The target is a HEPN domain-containing protein from Pseudomonadota.

Target sequence: MTPLRHELMLQEADTRLQAADKLRQAGDESDSAYLLRLLAFELLLKAALEKATGKSGTHHRYHDLFAQLPSTVQERLLSVASERIGPSALTSDPSGVLKDLGSNFIALRYPYEKYGHMTRSEYEQAGAAWVESGAEVASADYRYHPEELFGLTFALQQHLDAAHAPLGR

Starting binder sequence: NKKRQKEIVKQVVQEIREEDDPKFSYYKIRRLVVRVAKEHYPGETPPFKPERVIDNLVILVLAELD

Co-folded model of the target and the binder:
């Protein structure tokens, strides 16, 4: 990996995160900001993988990409992420979190495939019932893992010394 | 709507900051968001996906605390 390639990968990830922040601040109600955060995470993960091994992979199976990192890097990333966000699924099932995040990048492009056969009333009733039951992540149709995604993104940025770290001091 | 989301986020952030425990848990943030959201959406139709509503609110709380 050349120094310029590395810098451009980090710049692109930062651009995606800034775009996601702008969408959230504007009150966007779609999955667009989340998909941008997933793409930024993927870019950072691939940058970390290229730094460690010289290759980044060309797919969206985040569990598989993460598993190719040296074990010491994996442990450090998980430790930093968990310290930043506290107790989460990342502590008990980091593999499952990564698989869900990778699956979400594909599946959330076509959400109508899961719900398109329902009436609006059926869709709303199912969602309301899930919220009333306590919104358990294990029973969700999509496990977004927003805390874990934030923590892993933070850990990757720190590992790579990405642009956002200097702004936070 | 945006106004309601801001009210929920403000209430959750306030409750977190009023905790005597200096260490907060992001897992606790999610539970607070679910409770407060139920108080502010008692008969309201979720948007496209209820998971999106809950998880977007968690992200907004995390951003406000950060």
């Amino acid at each position: 990996m050349t120094p310029l390639r590395h810098e451009l990968m980090l710049q692109e990830a930062d651009t995606r995160l800034q775009a996601a922040d702008k969408l959230r601040q504007a009150g966007d109600e779609s999955d667009s900001a989340y998909l941008l955060r997933l793409l930024a995470f993927e870019l950072l993960l691939k940058a970390a993988l290229e730094k460690a091994t010289g290759k980044s992979g060309t797919h969206h199976r985040y569990h598989d990409l993460f598993a190719q990192l040296p074990s010491t890097v994996q442990e450090r990333l998980l430790s930093v992420a968990s310290e930043r966000i506290g107790p989460s699924a990342l502590t008990s099932d980091p593999s499952g979190v990564l698989k869900d995040l990778g699956s979400n990048f594909i599946a959330l492009r076509y959400p109508y495939e899961k719900y398109g056969h329902m009436t609006r009333s059926e869709y709303e009733q199912a969602g309301a019932a899930w919220v009333e039951s306590g919104a358990e992540v294990a029973s969700a149709d999509y496990r977004y893992h927003p805390e874990e995604l934030f923590g892993l993104t933070f850990a990757l940025q720190q590992h790579l010394d990405a642009a956002h770290a200097p702004l936070g001091r | 709507n945006k106004k309601r989301q801001k009210e929920i986020v403000k209430q959750v952030v306030q409750e977190i900051r009023e905790e005597d425990d200096p260490k907060f848990s992001y897992y606790k943030i999610r539970r607070l968001v679910v409770r407060v959201a139920k108080e502010h959406y008692p008969g309201e139709t979720p948007p496209f996906k209820p998971e999106r509503v809950i998880d977007n609110l968690v992200i907004l709380v995390l951003a406000e605390l950060d």

Every structure and outcome here is a computed prediction, with no lab measurement behind it.

## Trial 1

The starting binder is the first template. Its Y27 grazes target P87, V34 rests on target G134 and A135, and T45 lies against target E124. Is Y27E/V34W/T45N worth pursuing for binding?

No, it is predicted to bind worse, with no reliable pose. Tryptophan may be too bulky at 34, but no edit is tested alone.

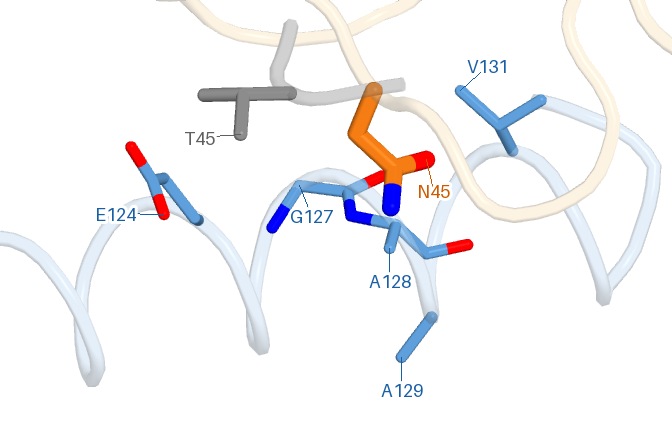
T45N overlaid on the template's pose near target E124 and A128, with the old side chain gray, the new one orange and target residues blue. Here and below, any dashes link polar atoms that lie close in one sampled model; only those that persist from model to model count as bonds in the text.

## Trial 2

Binder K49 forms a salt bridge with target D31 and lies against target Y115 and Y142. Binder I54 brushes target W130, and L62 meets target E147. Does K49Y/I54Q/L62I hold the target more tightly?

Seemingly not; its predicted grip loosens and its placement is uncertain. Tyrosine cannot keep the salt bridge, which is one possible cause.

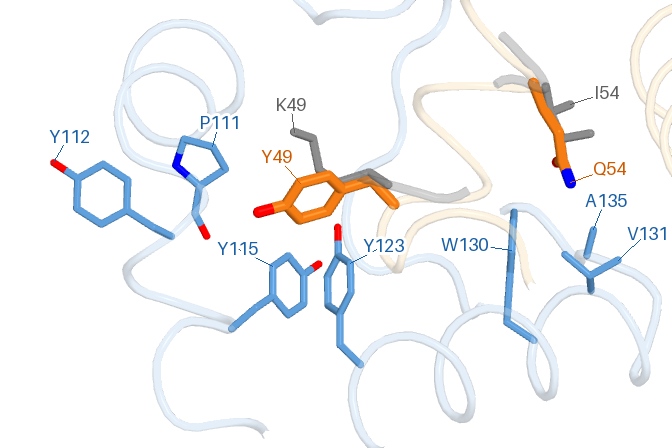
K49Y and I54Q with target Y115, Y123 and W130.

## Trial 3

Binder Y26 contacts target I85 and E147, P50 sits on target G127, W130 and V131, and I59 touches target R24 and P146. What is the binding outcome of Y26G/P50K/I59V?

A predicted reduction, with no dependable pose. Two side chains shrink and a charge enters a nonpolar patch; any of these could hurt.

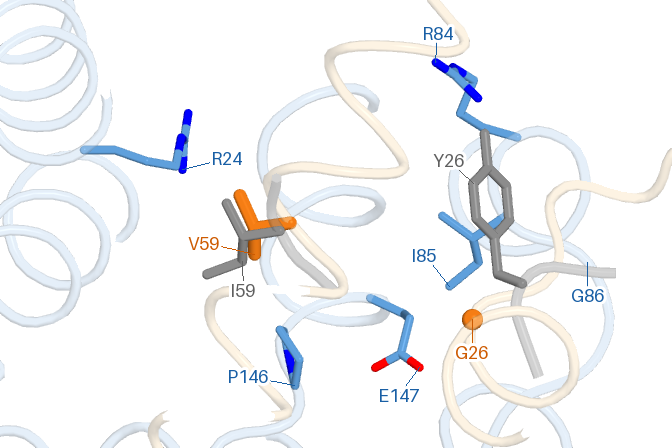
Y26G and I59V overlaid on the template's pose near target R24, I85, P146 and E147.

## Trial 4

Three binder residues make only glancing contact: P46 with target E124 and A128, F48 with target Y123, and I54 with target W130. Does P46S/F48L/I54K compromise binding?

Yes, according to the prediction, which finds no clear pose. Such light contacts do little to explain the loss.

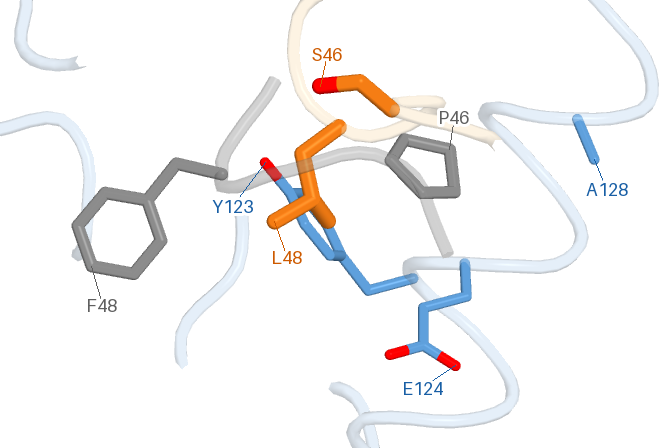
F48L and P46S overlaid on the template's pose near target Y123, E124 and A128.

## Trial 5

Binder K38 lies against target V131 and E132, and P46 skims target E124 and A128. Binder E51 nestles against target W130, A140 and Y144 and hydrogen-bonds to the backbone of target D141, despite their like charges. Is K38M/P46I/E51I binding stronger or weaker?

Weaker, as modelled, and the pose is unresolved. Isoleucine's side chain cannot make that hydrogen bond, though the other edits may contribute.

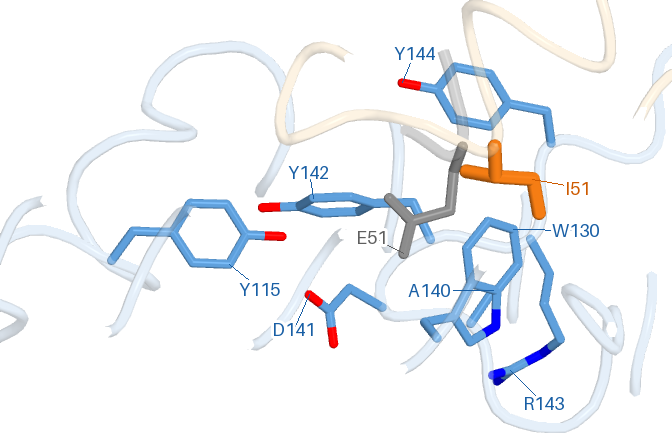
E51I with target W130, A140, D141 and Y144.

## Trial 6

Binder P50, at the start of the third helix, rests on target G127, W130 and V131. Is P50I worth pursuing for binding?

No, it is expected to bind worse, and no convincing pose emerges. Since this lone edit stays nonpolar, proline's compact ring or its backbone rigidity probably matters.

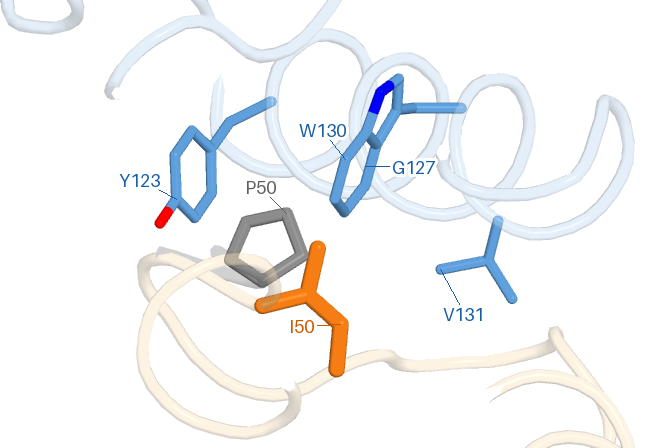
P50I with target G127, W130 and V131.

## Trial 7

Binder R52 pairs with target D31 and hydrogen-bonds to the backbone of target E29. Binder P50 sits on target W130, and L62 on target E147. Does P50V/R52L/L62P hold on more tightly?

Seemingly not; the modelled grip loosens and the pose is in doubt. Losing P50's ring, losing R52's charge and putting proline inside a helix are all plausible causes.

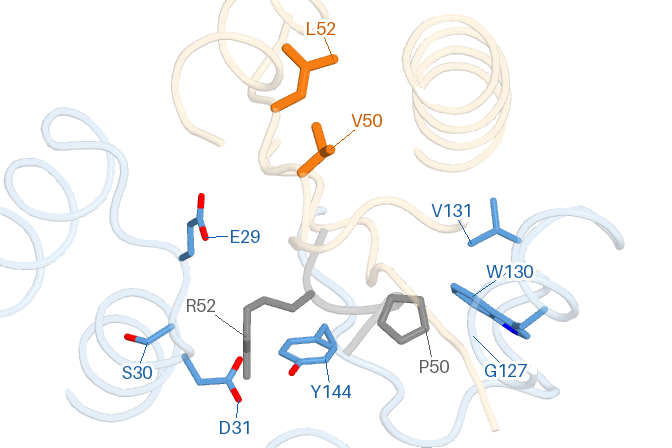
R52L and P50V overlaid on the template's pose near target E29, D31 and W130.

## Trial 8

Binder Y27 grazes target P87, T45 meets target E124, and V58 rests on target P146. What is the binding outcome of Y27R/T45K/V58K?

A computed reduction, without a trustworthy pose. A long, charged lysine may fit poorly on target P146, but the edits cannot be separated.

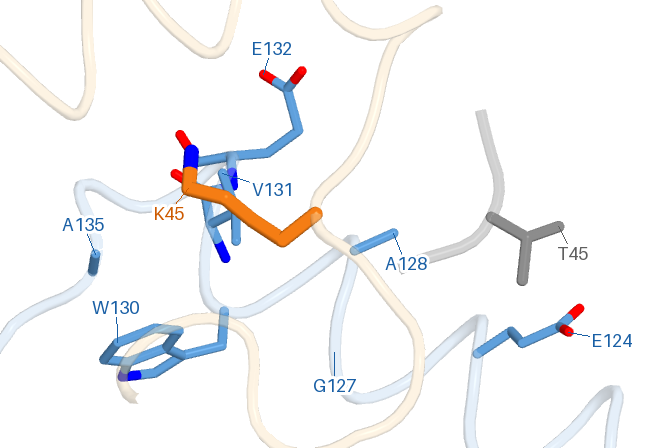
T45K overlaid on the template's pose near target E124, A128 and V131.

## Trial 9

Binder L60, in the third helix, leans on target R24. Does L60D compromise binding?

It doesn't; it strengthens predicted binding, and the variant becomes the template. D60 forms a salt bridge with target R24, so matching the arginine's charge seems better than covering it with leucine. Binder Q5 also gains a hydrogen bond to target R24, I59 reaches target R37 and L62 reaches target F150, while T45 leaves target E124.

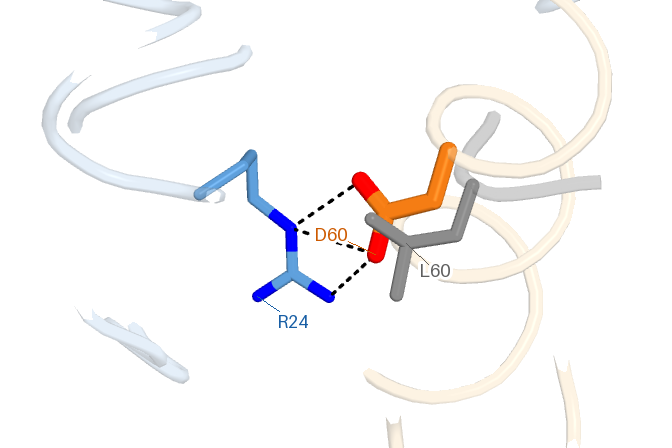
L60D with target R24.

## Trial 10

Binder R31 has no consistent target contact, I54 lies on target W130, and D60 pairs with target R24. Is R31E/I54K/D60R binding stronger or weaker?

Much weaker in the prediction, with no settled pose. Arginine at 60 would likely repel target R24, and lysine at 54 may suit the tryptophan patch poorly.

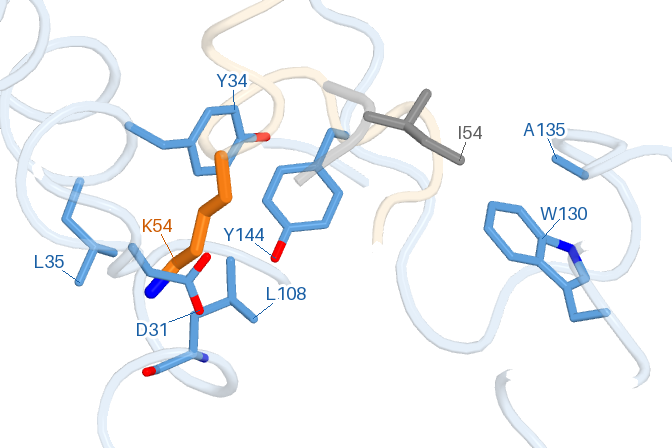
I54K overlaid on the template's pose near target Y34, W130 and Y144.

## Trial 11

Binder V58 sits against target P146. Is V58R worth pursuing for binding?

No, it is predicted to bind far worse and has no reliable pose. Together with the lysine in trial 8, this single edit suggests that long, positive side chains fit badly here, even with target E147 nearby.

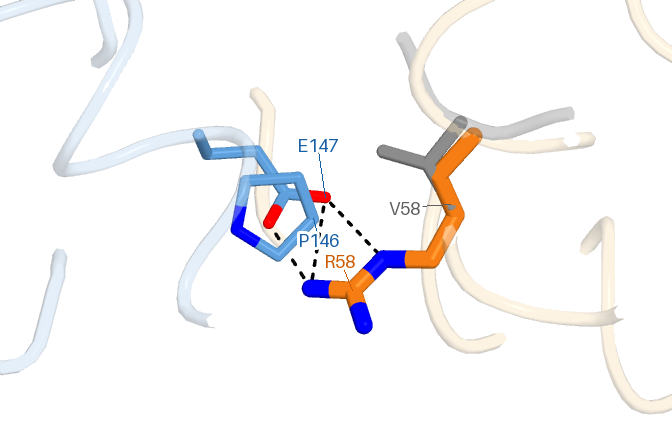
V58R with target P146 and E147.

## Trial 12

Binder Y26 touches target E147, I54 touches target W130, and L62 spans target E147 and F150. Does Y26F/I54T/L62Q hold on more tightly?

Seemingly not; the predicted grip loosens greatly and the placement is uncertain. Polar residues at 54 and 62 may pack poorly on the aromatic rings, or the tyrosine hydroxyl may matter.

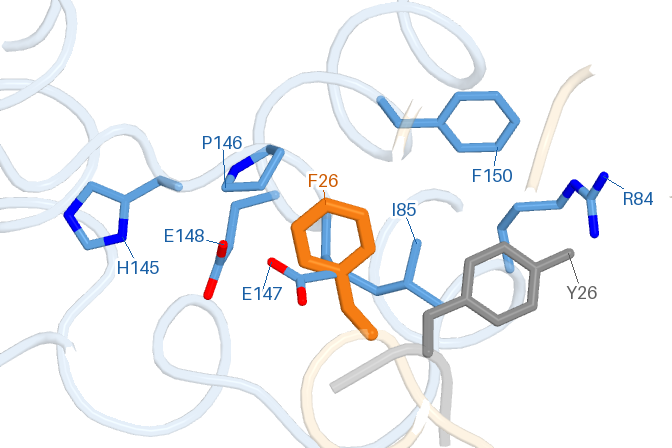
Y26F overlaid on the template's pose near target R84, I85 and E147.

## Trial 13

Binder K2 touches target A26 and G27, and D55 lies on target Y144 and P146. Binder N56 meets target R24 and hydrogen-bonds to the backbone of target S30. What is the binding outcome of K2N/D55S/N56E?

A large predicted improvement, and this variant becomes the template. E56 stays against target R24 and trades its hydrogen bond for a salt bridge with target R37. S55 keeps both contacts without a charge, while N2 keeps only target G27. Binder R52 gains target Y144 and L62's backbone bonds to target R84, though Q5 and K49 lose some contacts.

The new charge pair is a likely contributor, as is a neutral residue on the ring-lined patch, but neither is isolated.

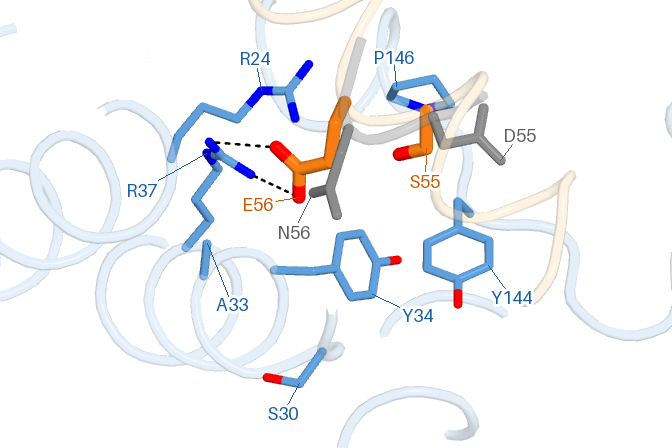
N56E and D55S with target R24, R37, Y144 and P146.

## Trial 14

Binder N2 touches target G27, V58 rests on target P146 and E147, and A63 brushes target F150. Does N2R/V58R/A63E compromise binding?

Yes, severely in the model, which yields no dependable pose. V58R was damaging alone and may be enough to explain this.

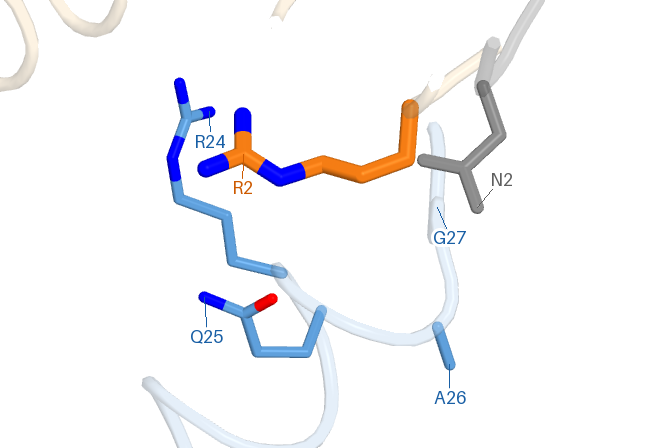
N2R with target R24, Q25, A26 and G27.

## Trial 15

Binder S25 touches target P87, the loop residue F48 lies on target Y123, and D66 skims target R84. Is S25N/F48P/D66S binding stronger or weaker?

Stronger, as predicted, so all three edits enter the template. P48 still meets target Y123, S66 still skims target R84, and N25 has no lasting contact. Binder K49 regains target Y115. Proline might steady the loop, but these contacts don't clearly explain the gain.

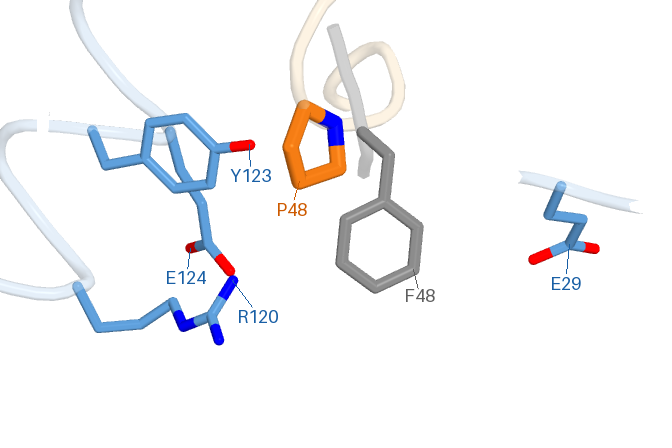
F48P with target Y123 and E124.

## Trial 16

Binder E51 lies against target W130, A140 and Y144 and bonds to the backbone of target D141. Binder E56 pairs with target R37, and A63 grazes target F150 and R169. Is E51P/E56N/A63E worth pursuing for binding?

No, it is predicted to bind worse. P51 keeps the packing but loses the hydrogen bond, and N56 swaps the salt bridge for a bond to the backbone of target S30. E63 takes over target R37 and touches target F150, but sits near the like charge of target D21. The relocated bridge apparently fails to offset these costs.

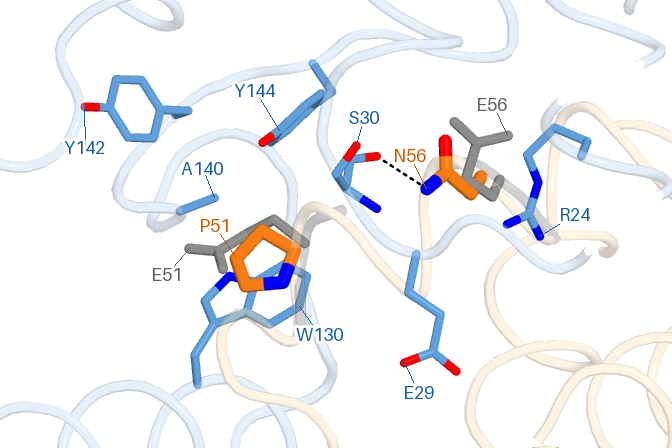
E51P and E56N with target R24, S30, W130 and Y144.

## Trial 17

Binder E51 has both its aromatic contacts and its bond to the backbone of target D141. Does E51P alone hold on more tightly?

Seemingly not; the predicted grip loosens sharply, with no clear pose. Glutamate's hydrogen bond may outweigh the nearby like charge, or proline may strain the backbone. Why the same edit costs less with its trial 16 partners is unclear.

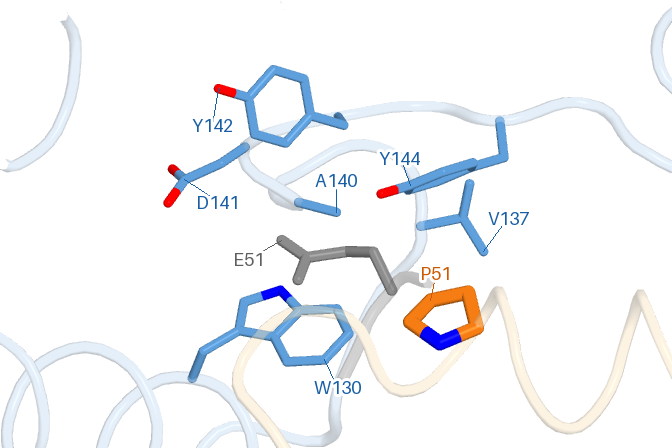
E51P with target W130, A140, D141 and Y144.

## Trial 18

Binder N2 skims target R24, Q25 and G27, E51 bonds to the backbone of target D141, and A63 grazes target F150 and R169. What is the binding outcome of N2R/E51P/A63E?

A large predicted reduction, with the pose unresolved. E51P could account for it, and its two partners bring no rescue.

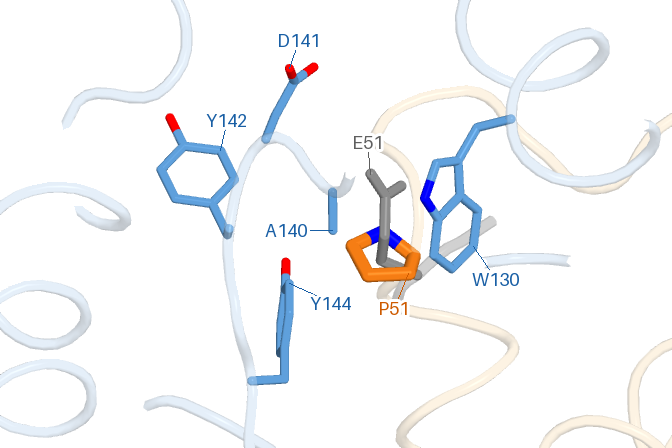
E51P with target W130, D141 and Y142.

## Trial 19

Binder N2 lightly touches target R24, Q25 and G27, I16 has no regular target contact, and E51 sits against target W130 and Y144. Does N2R/I16V/E51P compromise binding?

Yes, heavily in the prediction, and no convincing pose appears. E51P is again the likeliest cause, leaving the other edits' effects unknown.

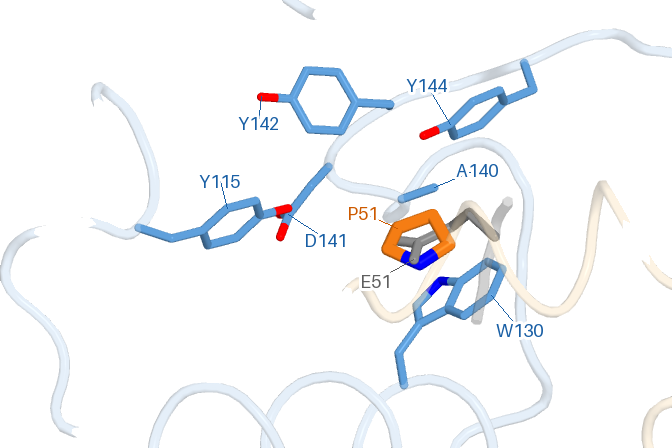
E51P with target Y115, W130, D141 and Y144.

## What the target wants

The best design is the trial 15 template, carrying K2N/S25N/F48P/D55S/N56E/D60/D66S, where D60 comes from L60D. It is predicted to bind far better than the start, with a confidently modelled interface.

Final binder sequence: NNKRQKEIVKQVVQEIREEDDPKFNYYKIRRLVVRVAKEHYPGETPPPKPERVISELVIDVLAELS

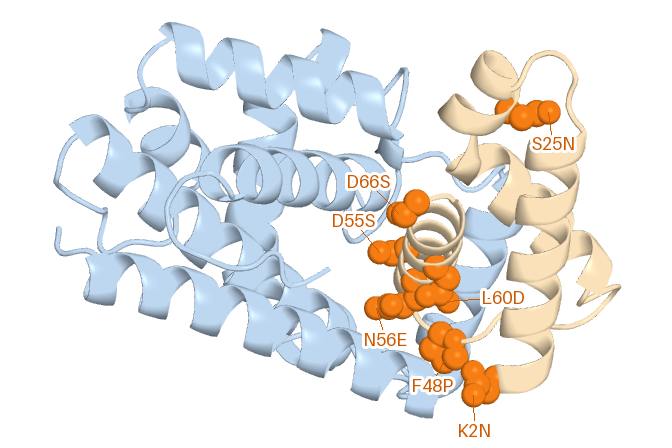
The final complex, with the target pale blue, the binder pale orange and side chains that differ from the start as orange spheres.

The binder's third helix and the preceding loop carry most of the interface. The predictions favor acidic residues facing the target's arginines: binder D60 at target R24 and, with less direct evidence, E56 at target R37. Single edits also support keeping binder P50 on target W130 and V131, the small nonpolar V58 on target P146, and E51 at the backbone of target D141.

Other preferences rest on combined edits. The favored design keeps positive K49 and R52 near target D31, a small neutral S55 on target Y144, and P48 on target Y123. Its nonpolar I54 covers target W130, while I59 and L62 cover target F150.

The predictions argue against replacing proline at binder position 50, long positive side chains at 58 and proline at 51. More tentatively, they disfavor positive charge at 60 and polar residues at 54.